# Mutating a nanobody against UPF0235 protein KDB31_10990

The target is UPF0235 protein KDB31_10990, from Acidimicrobiales.

Target sequence: MSEAVWAQQTDRGWVLRIRVQPSAGRSKVVGEHGGALKVRVAAPANEGKANAELVRFLAKTLGVSRGSVELVSGERSRDKAVAVQCDADAIQGLASDLRGR

Starting nanobody, numbered sequentially along the chain: DVQLVESGGGLVQPGGSLRLSCAASGDTSGIFSTGWYRQAPGKQRELVATIFLRDRTKYADSVKGRFTISRDNAKNTVYLQMNSLRPEDTAVYYCNALSLKGNRIDGEYWGQGTLVTVSS

All structures and binding effects described here come from computation, not from experiment.

1. What happens when the starting nanobody, the first parent, takes Lys58→Tyr in CDR2 and Leu98→Trp in CDR3? The variant is predicted to bind far worse. In the parent, Lys58 hydrogen-bonds to the backbone of target Gly67, and Leu98 rests against target Thr10 and Arg12. Tryptophan may be too bulky there, but the variant has no reliable bound structure, and neither mutation can be blamed alone.

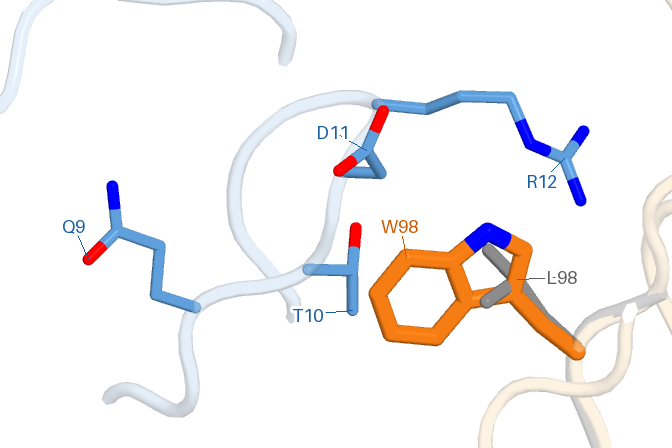
Leu98→Trp near target Thr10, Asp11 and Arg12, overlaid on the parent's pose, with the old side chain gray, the new one orange and target residues blue. Only one of the repeated predictions is pictured each time, with dashes for its possible hydrogen bonds; the text follows the consensus of the predictions, so the two can differ.

2. How does the binder fare with Arg56→Gly in CDR2 and Leu100→Asn in CDR3? Predicted binding is far worse, and the parent stays. Arg56 forms a salt bridge with target Glu70, while Leu100 lies against target Val72. Glycine cannot supply the charge, and asparagine is a polar substitute for a hydrocarbon side chain. Either change could contribute, though the new complex is too uncertain to inspect.

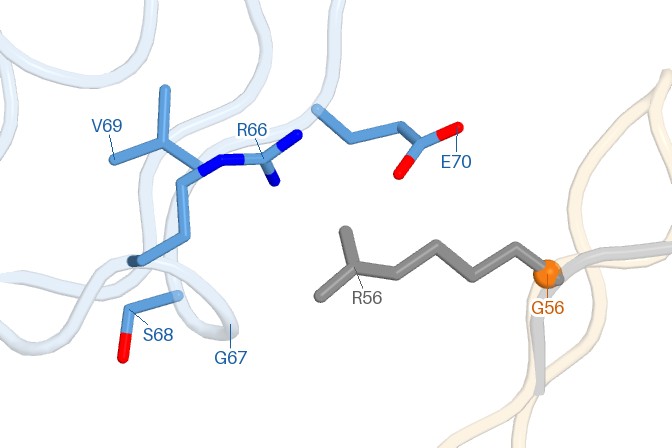
Arg56→Gly, overlaid on the parent's pose, beside target Arg66 through Glu70.

3. What about Gly35→Asn in CDR1 with Glu108→Lys in CDR3? This pair is predicted to bind far worse and finds no dependable placement. Binder Gly35 just grazes target Arg12. Binder Glu108 hydrogen-bonds to the backbone of target Asp11, despite their shared negative charge. Lysine would remove that repulsion, so the cost may come from losing the bond or from adding a side chain at position 35.

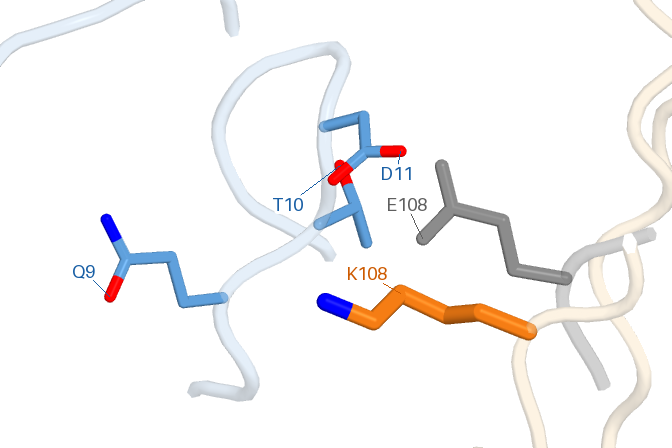
Glu108→Lys with target Gln9, Thr10 and Asp11.

4. Does adding a hydroxyl group through Phe52→Tyr in CDR2 make a difference? The variant is predicted to bind about as well as the parent, which is retained. Tyrosine lies against target Glu70 and Val72 just as phenylalanine does, and elsewhere binder Asn103 settles against target Arg17. The ring appears to do the same job with or without the hydroxyl.

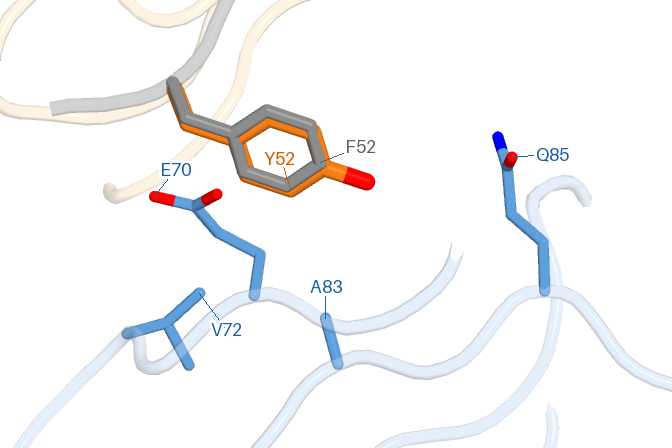
Phe52→Tyr among target Glu70, Val72, Ala83 and Gln85.

5. What if the same position takes a positive charge, with Phe52→Arg? The prediction is much worse binding, with no trustworthy pose. Pairing arginine with target Glu70 looks reasonable, but the parent's phenylalanine also covers hydrophobic target Val72. This spot probably suits an uncharged packing surface, and a nearby acid does not guarantee a useful salt bridge.

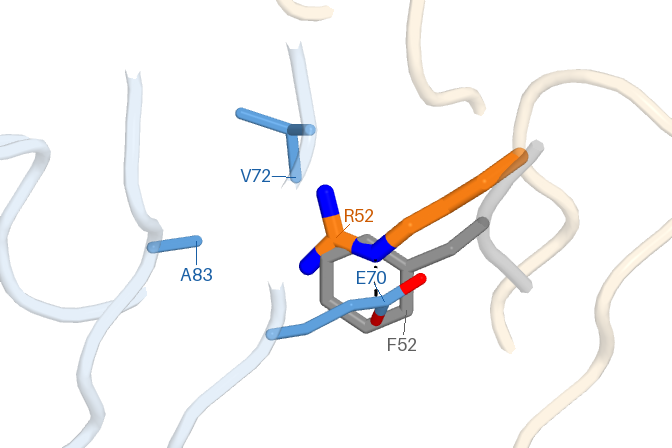
Phe52→Arg near target Glu70, Val72 and Ala83.

6. How do Ser33→Leu in CDR1 and Ile105→Thr in CDR3 affect the binder? Together they are predicted to make it bind far worse. Ser33 hydrogen-bonds to target Arg12 through both side chain and backbone. Ile105 makes a backbone hydrogen bond to target Gln8 and nestles against target Gln8, Thr10 and Val15. Leucine lacks the hydroxyl and threonine offers less hydrophobic surface, so both sites may suffer, though no clear structure emerges to confirm it.

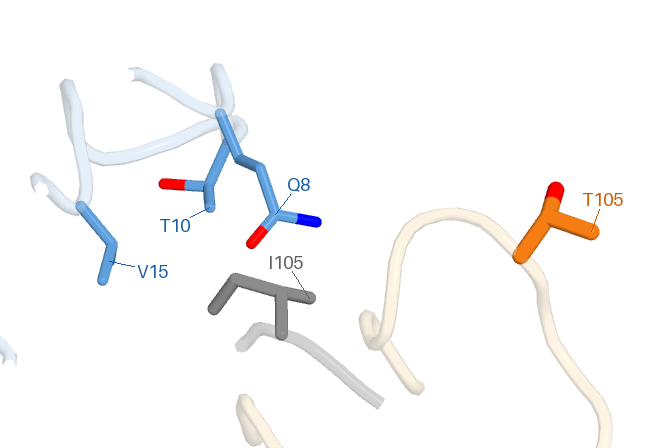
Ile105→Thr, overlaid on the parent's pose, with target Gln8, Thr10 and Val15.

7. What follows from pairing Ile105→His with Glu108→Lys in CDR3? Binding is predicted to be far worse, and the arrangement of the complex is uncertain. Histidine puts a polar ring where isoleucine meets target Val15, while lysine replaces the side chain that bonds to the backbone of target Asp11. Glu108→Lys also appears in variant 3, but in both cases a second mutation obscures its effect.

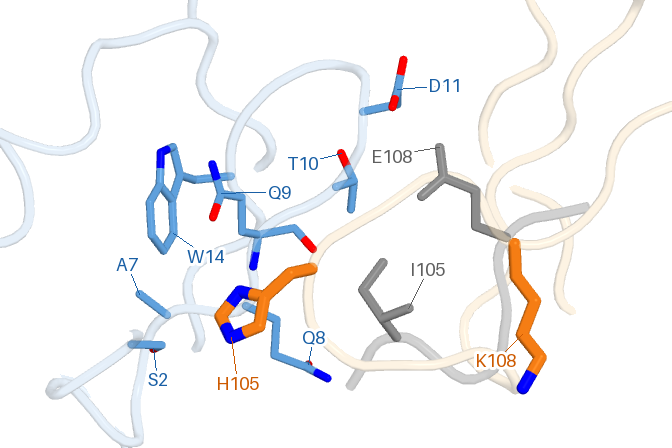
Ile105→His and Glu108→Lys, overlaid on the parent's pose, near target Gln8, Thr10, Asp11 and Trp14.

8. What do the adjacent CDR3 mutations Asn96→Phe and Ala97→Gly do? The variant is expected to bind far worse and cannot be placed with confidence. In the parent, Asn96 hydrogen-bonds to target Arg12, which Ala97 only brushes. A phenylalanine side chain cannot make that bond, and glycine may loosen the base of the loop. Either is a plausible cause.

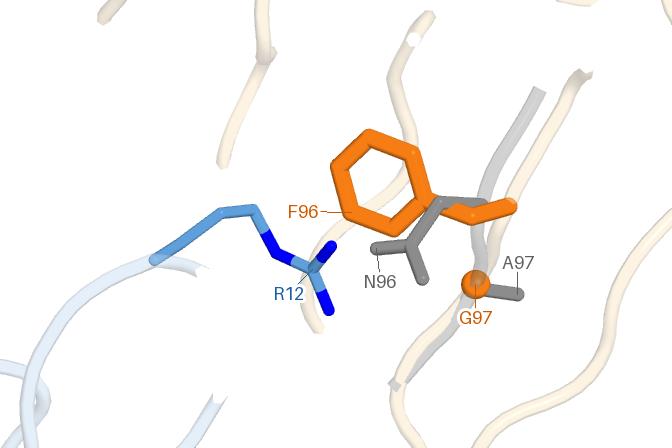
Asn96→Phe and Ala97→Gly beside target Arg12.

9. How does Gly35→Glu in CDR1 combine with Arg54→Asn in CDR2? The computed binding is far worse, leaving no reliable contacts to compare. Glutamate might in principle pair with target Arg12, but it needs room that glycine does not. Meanwhile, asparagine gives up the salt bridge between binder Arg54 and target Glu75. Crowding, the lost charge pair or both could be responsible.

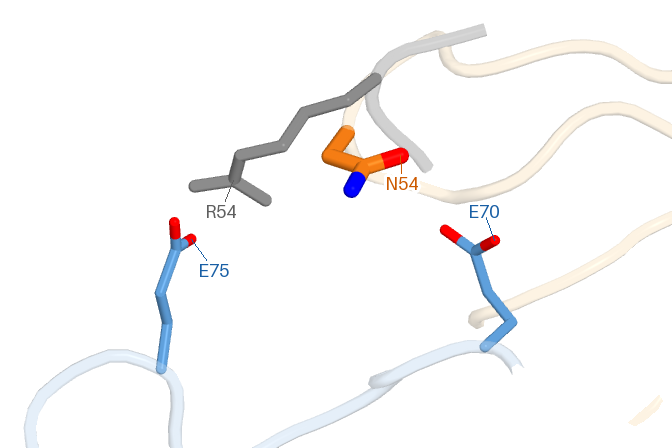
Arg54→Asn with target Glu70 and Glu75.

10. What does Gly35→Trp do on its own? It is predicted to make binding far worse, with no convincing bound arrangement. Here the effect belongs to a single position, even though the parent's glycine hardly reaches target Arg12. A reasonable inference, consistent with the asparagine and glutamate variants, is that glycine leaves space needed by that arginine or by the nanobody's own side chains.

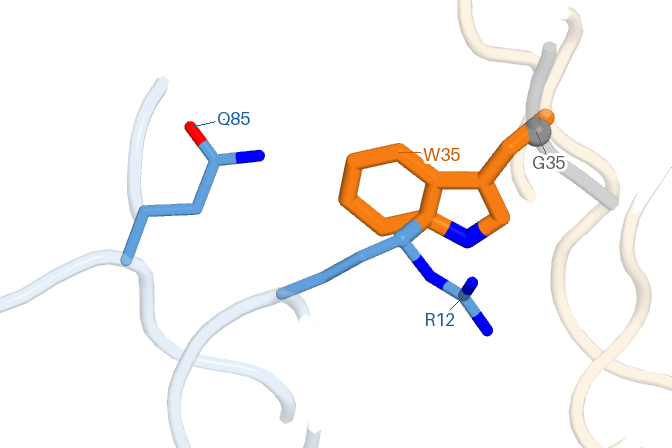
Gly35→Trp near target Arg12 and Gln85.

11. What if the aromatic ring moves one place along CDR2, through Phe52→Ile and Leu53→Phe? The variant is predicted to bind worse, so the parent stands. Ile52 keeps contact with target Glu70 but loses target Val72. Phe53 lies against both, where leucine only skimmed Val72. Elsewhere, binder Phe32 and Asn103 gain packing, but binder Ser33 loses its backbone bond to target Arg12, and framework Tyr37 stops packing against target Asp11 and Arg12. These mixed changes do not clearly explain the decline.

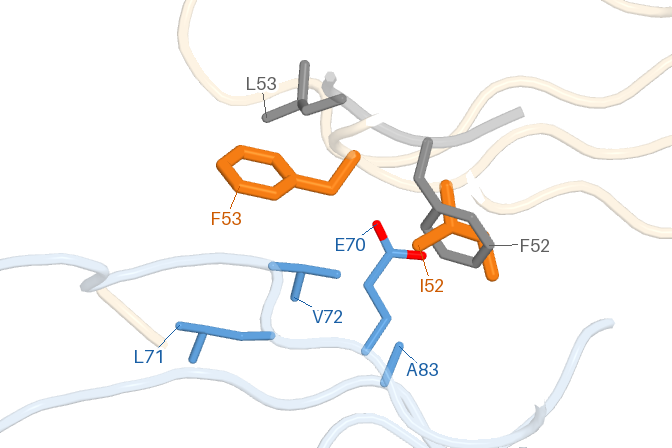
Phe52→Ile and Leu53→Phe with target Glu70, Leu71, Val72 and Ala83.

12. How does the binder respond to Arg56→Trp in CDR2 and Leu98→Ile in CDR3? It is predicted to bind much worse, and its pose is unresolved. Tryptophan cannot reproduce the salt bridge to target Glu70. Isoleucine branches closer to the backbone than leucine and may fit differently against target Thr10 and Arg12, so even this conservative mutation remains a suspect.

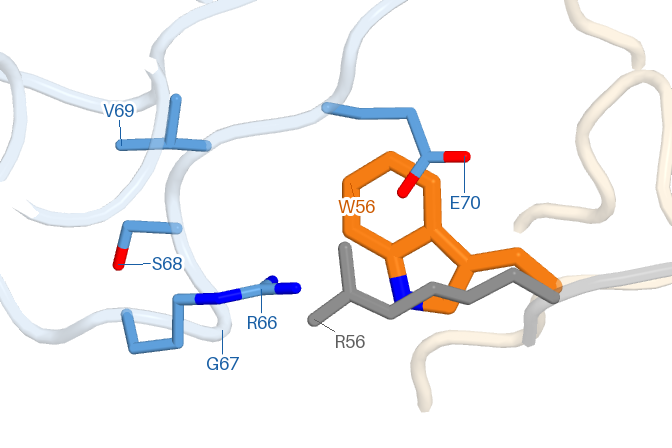
Arg56→Trp, overlaid on the parent's pose, along target Arg66 through Glu70.

13. What comes of Asn103→Phe in CDR3? This variant is predicted to bind better and becomes the parent. Asparagine hydrogen-bonds to target Arg17 and touches target Ala81, whereas phenylalanine spreads across target Arg17, Ser73, Asp79, Lys80 and Ala81. Charged residues have carbon-rich stretches that can support a ring, and this broader packing probably outweighs the lost bond. Elsewhere, binder Phe32, Leu53 and Arg56 gain contacts with target Val15, Val72 and Gln85, respectively. Binder Ser33 and Tyr37 lose the same contacts as in variant 11, so those losses need not be decisive.

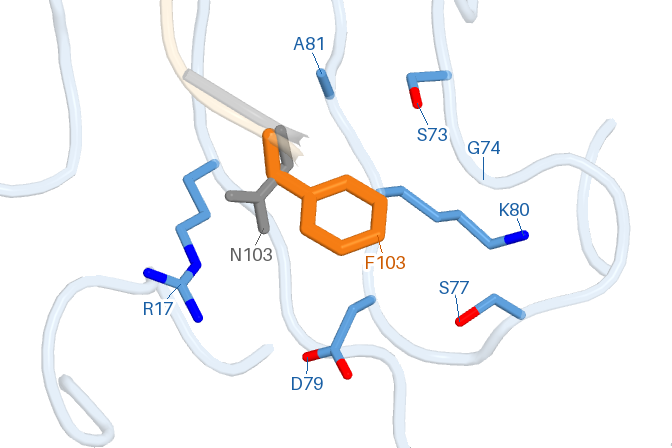
Asn103→Phe among target Arg17, Ser73, Asp79, Lys80 and Ala81.

14. With Phe103 in place, what do Phe52→Leu in CDR2 and Gly102→Asn in CDR3 do? Predicted binding is better, and both are carried forward. In this parent, Phe52 only grazes target Arg12, Glu70 and Gln85, whereas leucine sits against Glu70. Asn102 gives up glycine's backbone bond to target Ser73 and scarcely reaches target Arg17. Binder Leu100 gains packing with target Ala81, and binder Arg56 trades its bond to target Gln85 for packing with target Gly67. The loops may be settling more snugly, but the credit cannot be divided.

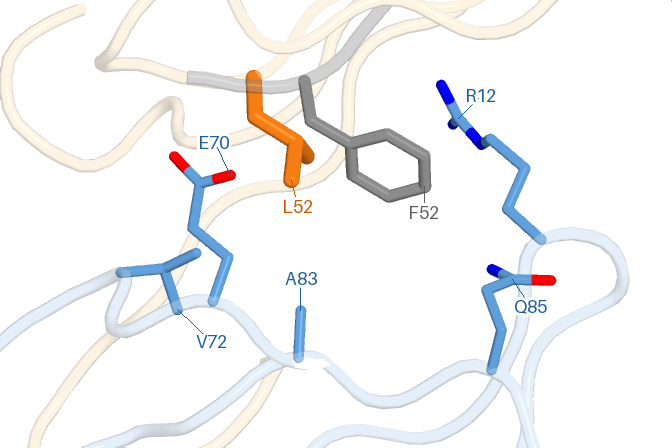
Phe52→Leu with target Arg12, Glu70, Val72, Ala83 and Gln85.

15. What is the effect of two smaller side chains, Leu53→Val in CDR2 and Glu108→Ser in CDR3? The variant is predicted to bind better and takes over as parent. Valine keeps leucine's contact with target Val72, and neither residue at binder position 108 touches the target steadily. Target Arg12 regains its backbone bond with binder Ser33 and gains a hydrogen bond with binder Tyr37, while binder Leu100 leaves target Val72. Removing a negative charge near target Asp11 may help, but direct contacts at the mutated sites do not explain the gain.

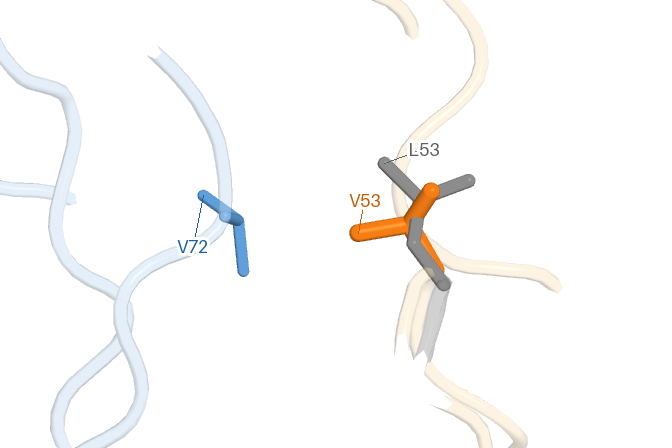
Leu53→Val beside target Val72.

16. What happens when CDR2 exchanges two positive charges for amides, through Arg56→Asn and Lys58→Asn? Predicted binding is essentially unchanged, and the parent is kept. Asn56 preserves the hydrogen bond to the backbone of target Gly67, but loses arginine's packing and its salt bridge to target Glu70. Position 58 only brushes target Gln85 either way. A new backbone hydrogen bond between binder Arg54 and target Glu70 may compensate, and the salt bridge seems dispensable in this setting.

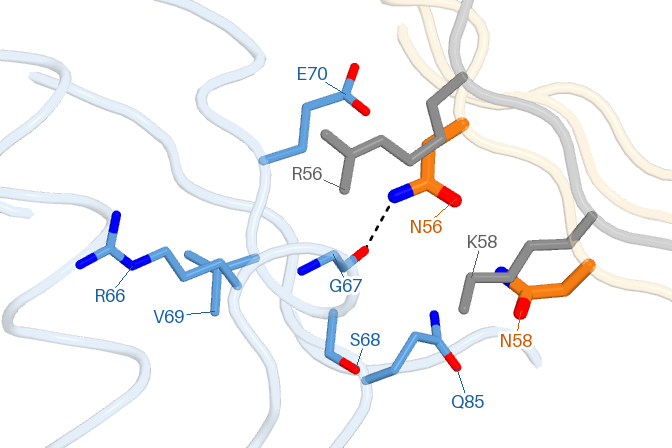
Arg56→Asn and Lys58→Asn near target Gly67, Glu70 and Gln85.

17. How does CDR3 fare with two more rings, from Asn96→His and Ile105→Phe? The variant is predicted to bind worse, and neither mutation is kept. His96 still bonds to target Arg12 and also engages target Asp11. Phe105 keeps isoleucine's contacts with target Gln8 and Val15 and adds target Thr10. However, binder Tyr37 loses its bond and packing with target Asp11, and binder Arg104 comes close to the like charge of target Arg17. Those costs may outweigh the gains, which include new hydrogen bonds from binder Lys58 and Ser108.

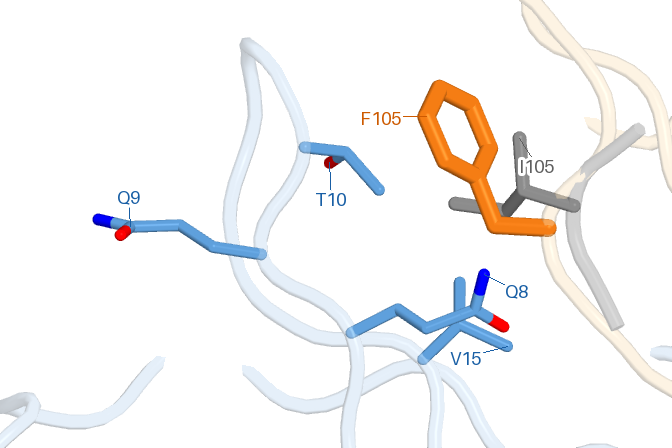
Ile105→Phe with target Gln8, Gln9, Thr10 and Val15.

The best design overall is variant 15, which carries Phe52→Leu, Leu53→Val, Gly102→Asn, Asn103→Phe and Glu108→Ser. It is predicted to bind far better than the starting nanobody, and its interface is modelled with confidence.

Final sequence: DVQLVESGGGLVQPGGSLRLSCAASGDTSGIFSTGWYRQAPGKQRELVATILVRDRTKYADSVKGRFTISRDNAKNTVYLQMNSLRPEDTAVYYCNALSLKNFRIDGSYWGQGTLVTVSS

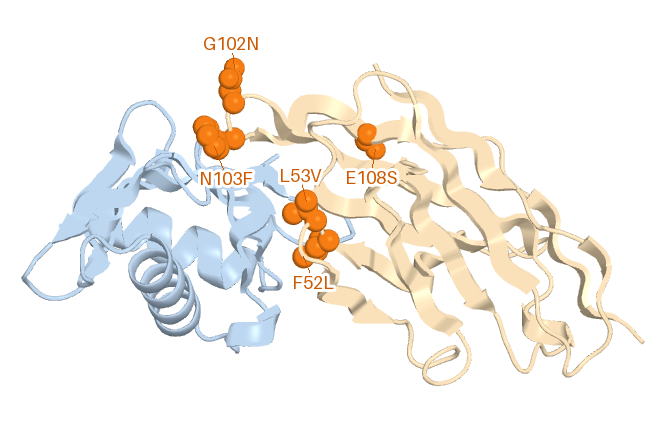
The whole final complex, with the target pale blue, the binder pale orange and the side chains that differ from the start as orange spheres.

What, then, does this target want from a binder? The predictions most clearly favor phenylalanine at binder position 103, lying across the target patch formed by Arg17, Ser73 and Asp79 through Ala81. They also favor moderately sized hydrophobic side chains, although that evidence comes from paired mutations. Binder Leu52 meets target Glu70, and binder Val53 joins Phe32 on target Val72. Binder Leu98 covers target Thr10 and Arg12, while binder Ile105 covers target Gln8 and Val15.

Around the target's Asp11 and Arg12 loop, the favored design supplies neutral hydrogen-bonding groups from Ser33, Tyr37 and Asn96, keeps glycine at 35 and has a small, uncharged serine at 108. Binder Arg54 and Arg56 pair with target Glu75 and Glu70, respectively, though asparagine is tolerated at 56 alongside Asn58.

The predictions argue most directly against tryptophan at binder position 35 and arginine at 52. Less directly, they discourage other side chains at 35, polar replacements for Ile105, and rings at 96 or 98. Extra contacts at one site do not ensure better predicted binding, so each mutation is best judged across the whole interface.